The target is an OsmC family protein from Bacillota, with this sequence: MRHGTVRWQGGSRYVGANDLGLEVPFQGAPREGERREAPSPKDLVLLGLGGCTAVDVVEILHKMRQPLGSLAIDLEAEEPDEHPKVFTQVRLVYRLEGHGLDPERAVRAVALSQQKYCGVSAMIGRTAAIHYAVEVNGQRVYEGTAGVGAATGEGVDGGGTPR

Its site combines helical surfaces with a glycine-rich loop near the C-terminus. The starting design is an 85-residue helical minibinder: SNYSPRDRRFFEEALQRAIDLFGYSEEEVRRLSPSELTFLLEMAIVELAEVLNEAGITDRRERRRLFRDFRRFLREFRREVEASQ

The predicted pose of the binder on its target:
């Protein structure tokens, strides 16, 4: 069971905490005289997606004995003008670096995360199309999809086109 | 078991691709922990999608059956690995 609390701190500011007391600040729309100094709640959803799949990819590549030196994921999300402003399209670019990192294994690790292991991707993918790209040592090597219109690996392909 | 020769060929190819992706030797596969084996078998499911795409199997009902049968094939494989430990 996961537990958490959210406390209003006044103005547009909030703090979330898990049951270990580890905290994350966030902020609604700034009020008059306030500045944007913390992520919005929906920023945290997008970053949660990035974090969830990043953890998967690092673990899978470690099990594949791949020499991963660094990982960054760029994220974008589209929303409609009208409420509720759900994410309708999400784009991830996985940027992986490592001397001797095999592009095929990198692509398969990302595919396994997106198709099976990333729970946040599965949750968001019920309402959003998820587009992702994989870059290895500065080279775009794959583009794929998940979420709306794509299936998990159970019964329809979740494939993409290698570049 | 009760798989057609074609289906068995797809299943064995998908599993072998996953083994190759992880770099396991035949001996290492027999020693995999439950967690490592789970990662391997889930990758094999991802690989089956590619094998079927390459074979031109696009019919949705046929693909669903193949994935269902493959999950059974993989459970049998897991039992064989665990019995050898």
């Amino acid at each position: 069971m996961r537990h958490g609390t959210v406390r209003w701190q006044g103005g547009s500011r909030y703090v979330g905490a898990n049951d270990l007391g580890l905290e994350v600040p966030f902020q609604g729309a700034p009020r008059e005289g306030e500045r944007r100094e913390a992520p919005s709640p929906k920023d945290l959803v997008l970053l949660g997606l990035g974090g969830c799949t990043a953890v998967d990819v690092v673990e899978i590549l470690h099990k594949m004995r791949q020499p991963l030196g660094s990982l960054a994921i760029d994220l974008e999300a589209e929303e409609p003008d009208e409420h509720p402003k759900v994410f309708t399209q999400v784009r991830l670019v996985y940027r992986l670096e490592g001397h001797g990192l095999d592009p095929e294994r990198a692509v398969r690790a990302v595919a396994l995360s997106q198709q099976k292991y990333c729970g946040v991707s599965a949750m968001i993918g019920r309402t959003a199309a998820i587009h992702y790209a994989v870059e290895v040592n500065g080279q775009r090597v794959y583009e794929g999809t998940a979420g709306v219109g794509a299936a998990t690996g159970e019964g329809v392909d979740g494939g993409g086109t290698p570049r | 078991s009760n798989y057609s020769p074609r289906d068995r060929r797809f299943f064995e190819e998908a599993l072998q691709r996953a083994i190759d992706l992880f770099g396991y030797s035949e001996e290492e596969v027999r020693r995999l922990s439950p967690s490592e084996l789970t990662f391997l078998l889930e990758m094999a499911i991802v690989e089956l999608a590619e094998v079927l795409n390459e074979a031109g199997i696009t019919d949705r009902r046929e693909r669903r059956r193949l994935f269902r049968d493959f999950r059974r094939f993989l459970r049998e494989f897991r039992r064989e690995v665990e019995a050898s430990q």

On the target, nonpolar I60, M64 and L112 and aromatic Y117 lie among charged residues, including K63, R65, E104, R105, R108 and K116. Every structure and binding outcome here is computed, not measured.

Consider F39M, A49R and E50V, all in binder helix 3, which together greatly improve predicted binding. M39 keeps the phenylalanine's packing against target I60, K63 and Y117 but lets go of E59. Where A49 had no steady partner, R49 reaches the target loop, forming a salt bridge with E154 and a hydrogen bond to the D157 backbone, while binder R71 loses its own bridge to E154. Position 50 remains peripheral. The arginine's reach may help, though no change is tested alone. This mutant becomes the incumbent, the design on which further changes are made.

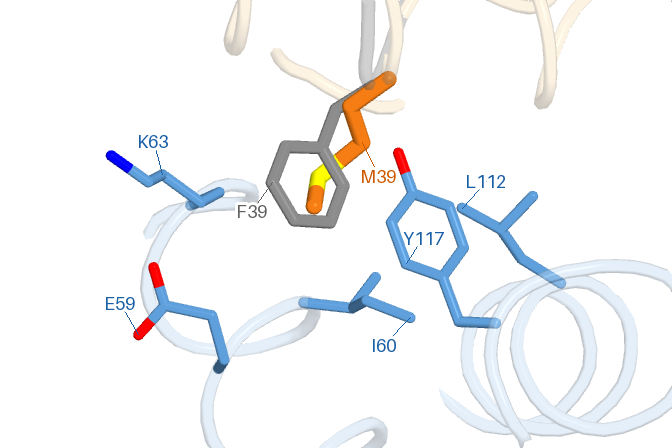
F39M among target E59, I60, K63, L112 and Y117, with the old side chain gray, the new one orange and target residues blue. Each close-up shows one of several predicted models, with close polar atoms joined by dashes; a bond that most other predictions lack is treated as absent in the text.

Relative to the incumbent, D20E and E36D make a better predicted binder. In helix 1, position 20 keeps its backbone hydrogen bond to target R105. In helix 3, D36 retains the salt bridge to target K63 and now also packs against it, so the shorter acid may fit the lysine more snugly. Both changes carry forward.

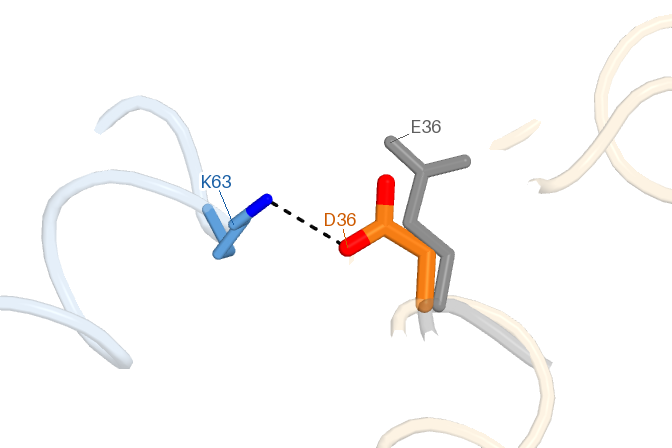
E36D beside target K63.

With G23W, M43I and R64H, the binder is expected to bind far less avidly. No reliable complex emerges, so only the old contacts offer clues. Loop residue G23 makes a backbone hydrogen bond to target R65, M43 in helix 3 rests on target M64, R108 and L112, and R64 in helix 4 meets target G153. Replacing a flexible glycine or branching the side chain at 43 could spoil the fit. The incumbent stays.

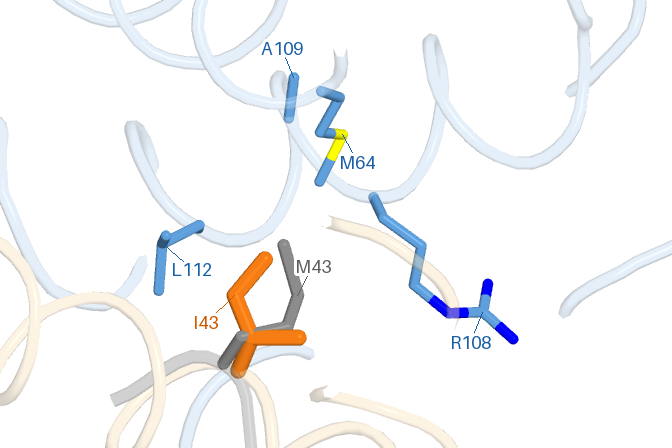
M43I with target M64, R108, A109 and L112.

Next is the F22M, M43H and R64Y mutant, whose modelled binding is far weaker than the incumbent's. M22 in helix 1 still meets target K63 and M64, but H43 loses target M64, Y64 only grazes the target loop, and the binder shifts. A polar ring may be a poor substitute for methionine on this nonpolar patch. The mutant is dropped.

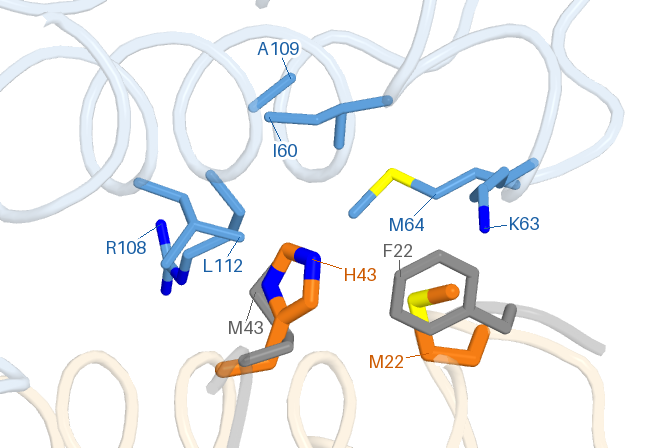
M43H and F22M with target I60, K63, M64, R108, A109 and L112.

The predicted verdict on E47W with R63Y: much worse binding. In helix 3, W47 lies against target E104 and R108 but cannot reproduce the glutamate's salt bridge to R108. In helix 4, Y63 trades a bridge with target E154 for packing on V156. Aromatic contact apparently fails to repay the lost charge pairs, and neither change is kept.

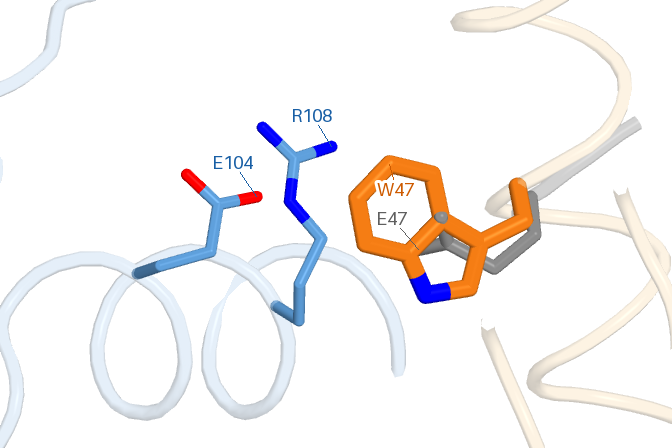
E47W beside target E104 and R108.

Consider L21P with E47R, a pair that sharply worsens computed binding. The mutant cannot be placed on the target with confidence. In the incumbent, L21 packs against target E104 and R108 and makes a backbone hydrogen bond to R105. Proline could distort helix 1, while R47 would put a positive charge near target R108. Both are discarded.

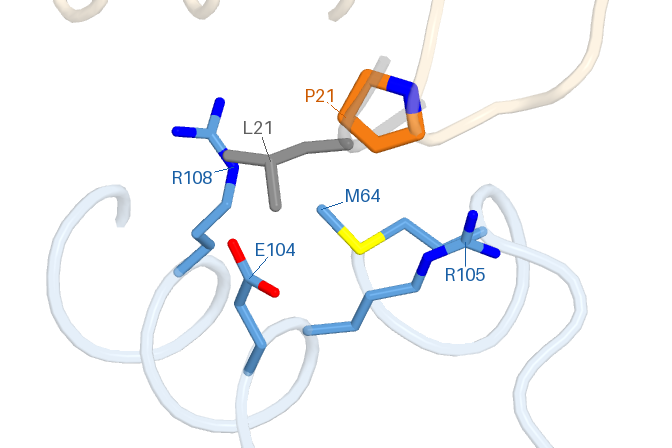
L21P with target M64, E104, R105 and R108.

Against the incumbent, F22W, M39Q and V50Q give a far poorer predicted binder. W22 extends its reach to target I60 and L112, and Q50 settles against target R108. Q39 hydrogen-bonds to target K63 and Y117 but gives up packing on I60 and Y117. The binder moves, and its E28 loses a salt bridge to target R65. Bulk at 22 or polarity at 39 may be responsible, and the incumbent stands.

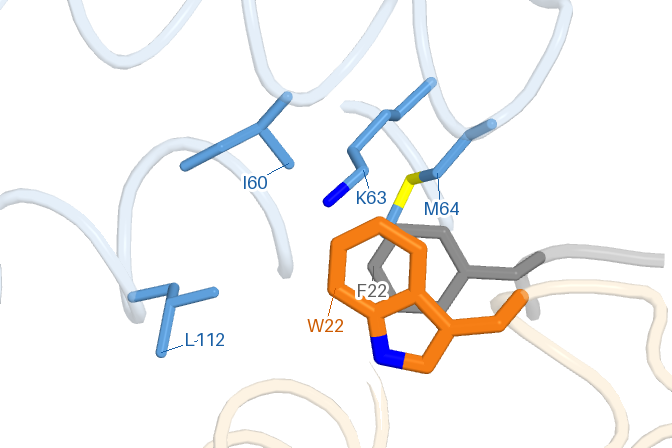
F22W among target I60, K63, M64 and L112.

With V46M and E47Y, the binder is predicted to hold the target much less tightly. M46 in helix 3 adds target A111 to the valine's contact with L112. Y47 hydrogen-bonds to target E104 and still leans on R108, but the salt bridge is gone and the binder sits differently. Losing the acid is again a plausible cost. Neither change survives.

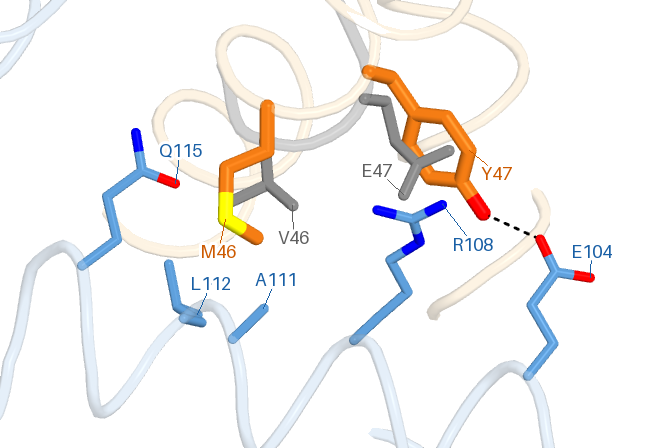
V46M and E47Y with target E104, R108, A111, L112 and Q115.

For the I45N, R60F and R64S mutant, computed binding is about on par with the incumbent's. N45 in helix 3 picks up target K116, S64 loses the arginine's contact with target G153, and position 60 in helix 4 has no steady partner either way. These positions seem tolerant, although opposing effects could cancel. The incumbent is retained.

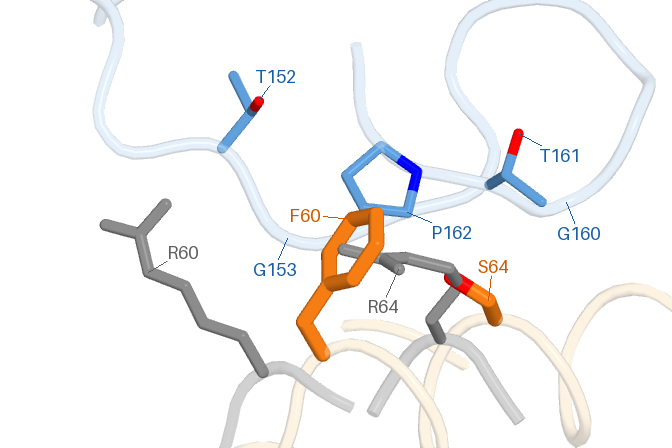
R64S and R60F with target T152, G153, G160, T161 and P162.

The modelled verdict on M39A with R60Q: binding is far worse. A39 reaches only target K63, giving up the methionine's contacts with I60 and Y117. Binder position 60 lacks a steady contact before and after, so lost packing at 39 is the likelier cause. The mutant is set aside.

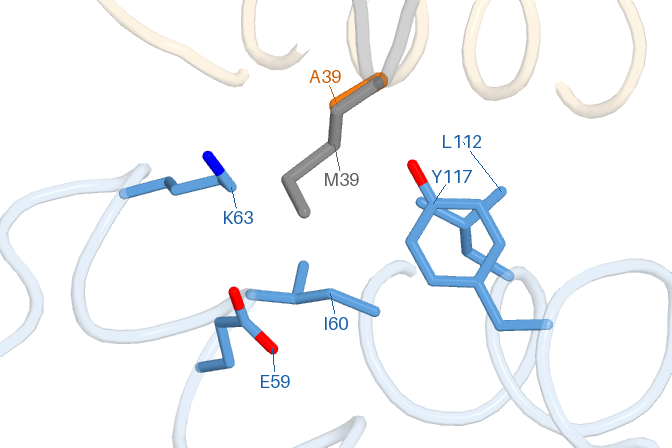
M39A among target E59, I60, K63, L112 and Y117.

Consider L21K, E28D and E47D, which together greatly weaken predicted binding. There is no trustworthy complex to inspect. K21 would bring positive charge toward target R105 and R108, and the shorter acids at 28, in helix 2, and at 47 might fall short of target R65 and R108, respectively. None carries forward.

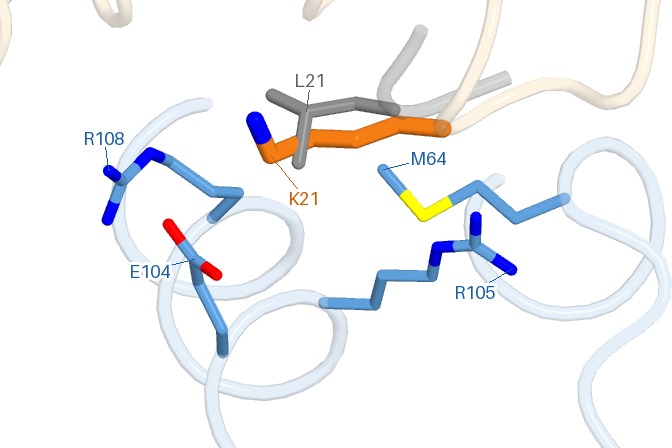
L21K with target M64, E104, R105 and R108.

Relative to the incumbent, L21E, R63K and R64I make a poorer binder in the prediction. E21 gains salt bridges to target R105 and R108, but sits close to the like charge of E104, where leucine packed. Binder K63 loses the bridge to target E154, and I64 leaves target G153. Repulsion or the lost loop contacts may outweigh the new pairing, and the incumbent holds.

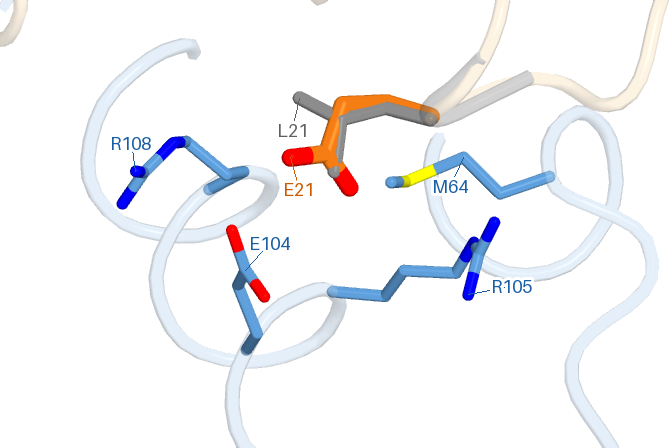
L21E with target M64, E104, R105 and R108.

With V46R and E47W, far less avid binding is expected. R46 keeps target L112, adds V156 and hydrogen-bonds to Q115, yet the binder is displaced. W47 touches target R108 without the salt bridge. Every mutant replacing E47 has fared far worse, which suggests that this glutamate matters, though it never changes alone. This pair is also dropped.

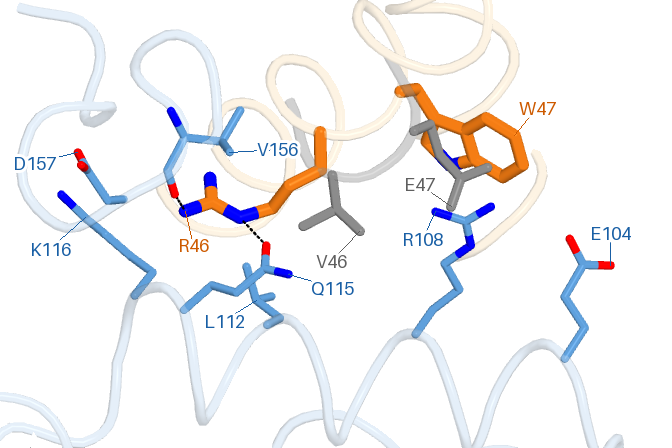
V46R and E47W with target E104, R108, L112, Q115, K116, V156 and D157.

Next comes the E20R, E28D and F67Y mutant, whose predicted binding roughly matches the incumbent's. R20 preserves the hydrogen bond to target R105, as a backbone contact can despite a charge reversal. D28 merely brushes target R65, losing the salt bridge, while Y67 in helix 4 adds target G155 to its contact with E154. That bridge may therefore be dispensable. The incumbent is unchanged.

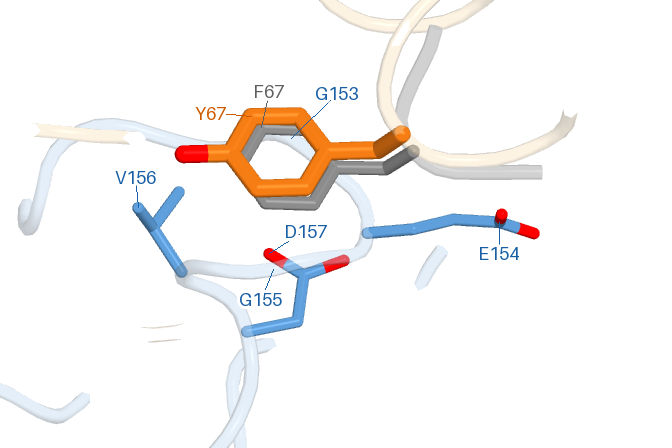
F67Y beside target G153, E154, G155, V156 and D157.

The computed verdict on E42D with I45N: improved binding. In helix 3, D42 still packs against target K116 and Y117, but exchanges a salt bridge with K116 for a hydrogen bond to Y117. N45, like the isoleucine, has no steady partner, and binder R63 loses its bridge to target E154. The shorter acid may suit the tyrosine, but the contacts do not fully explain the gain. Both changes are kept.

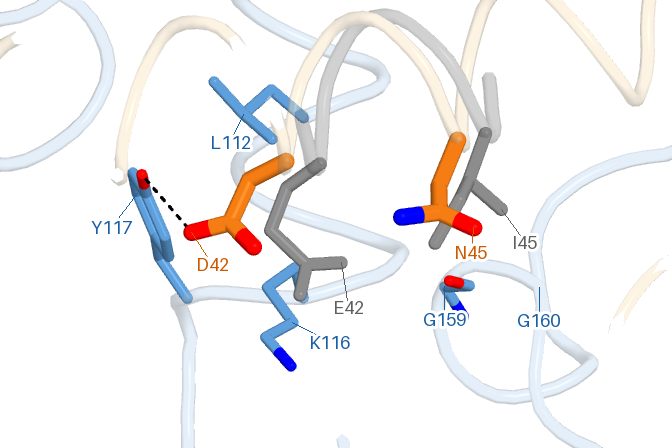
E42D and I45N with target L112, K116, Y117, G159 and G160.

The best design overall carries D20E, E36D, F39M, E42D, I45N, A49R and E50V. Its interface is modelled with confidence, and its predicted binding is far better than the starting design's: SNYSPRDRRFFEEALQRAIELFGYSEEEVRRLSPSDLTMLLDMANVELRVVLNEAGITDRRERRRLFRDFRRFLREFRREVEASQ

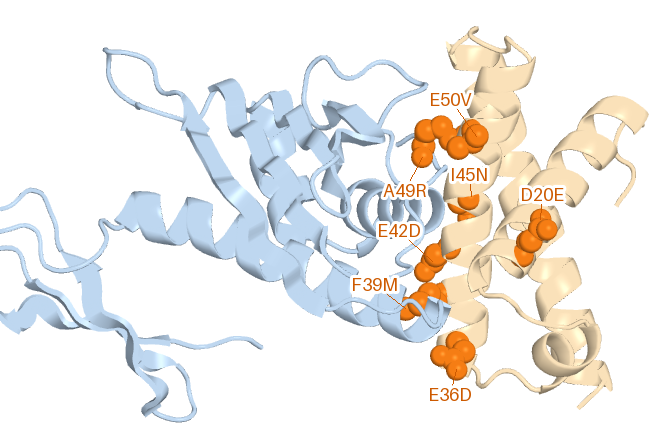
The final complex, with the target pale blue, the binder pale orange and side chains that differ from the start as orange spheres.

For this target, the predictions favor nonpolar packing bordered by well-placed acids, though each preference is inferred from grouped changes. Binder L21 and F22 cover target E104, R108, K63 and M64. Flexible methionines at 39 and 43 fit target I60 and Y117, and M64 and L112, respectively, while compact V46 also rests on L112. Among the binder's polar residues, the favored arrangement pairs E47 with target R108, D36 with target K63 and D42 with target Y117, with R49 hydrogen-bonding to target Q115 in the final model. Binder positions 20, 45 and 60 appear more forgiving. The predictions argue against replacing E47, putting proline or a charge at 21, using a tiny or polar residue at 39, placing a branched or polar one at 43, or adding bulk at 22 and 46 merely to gain contacts.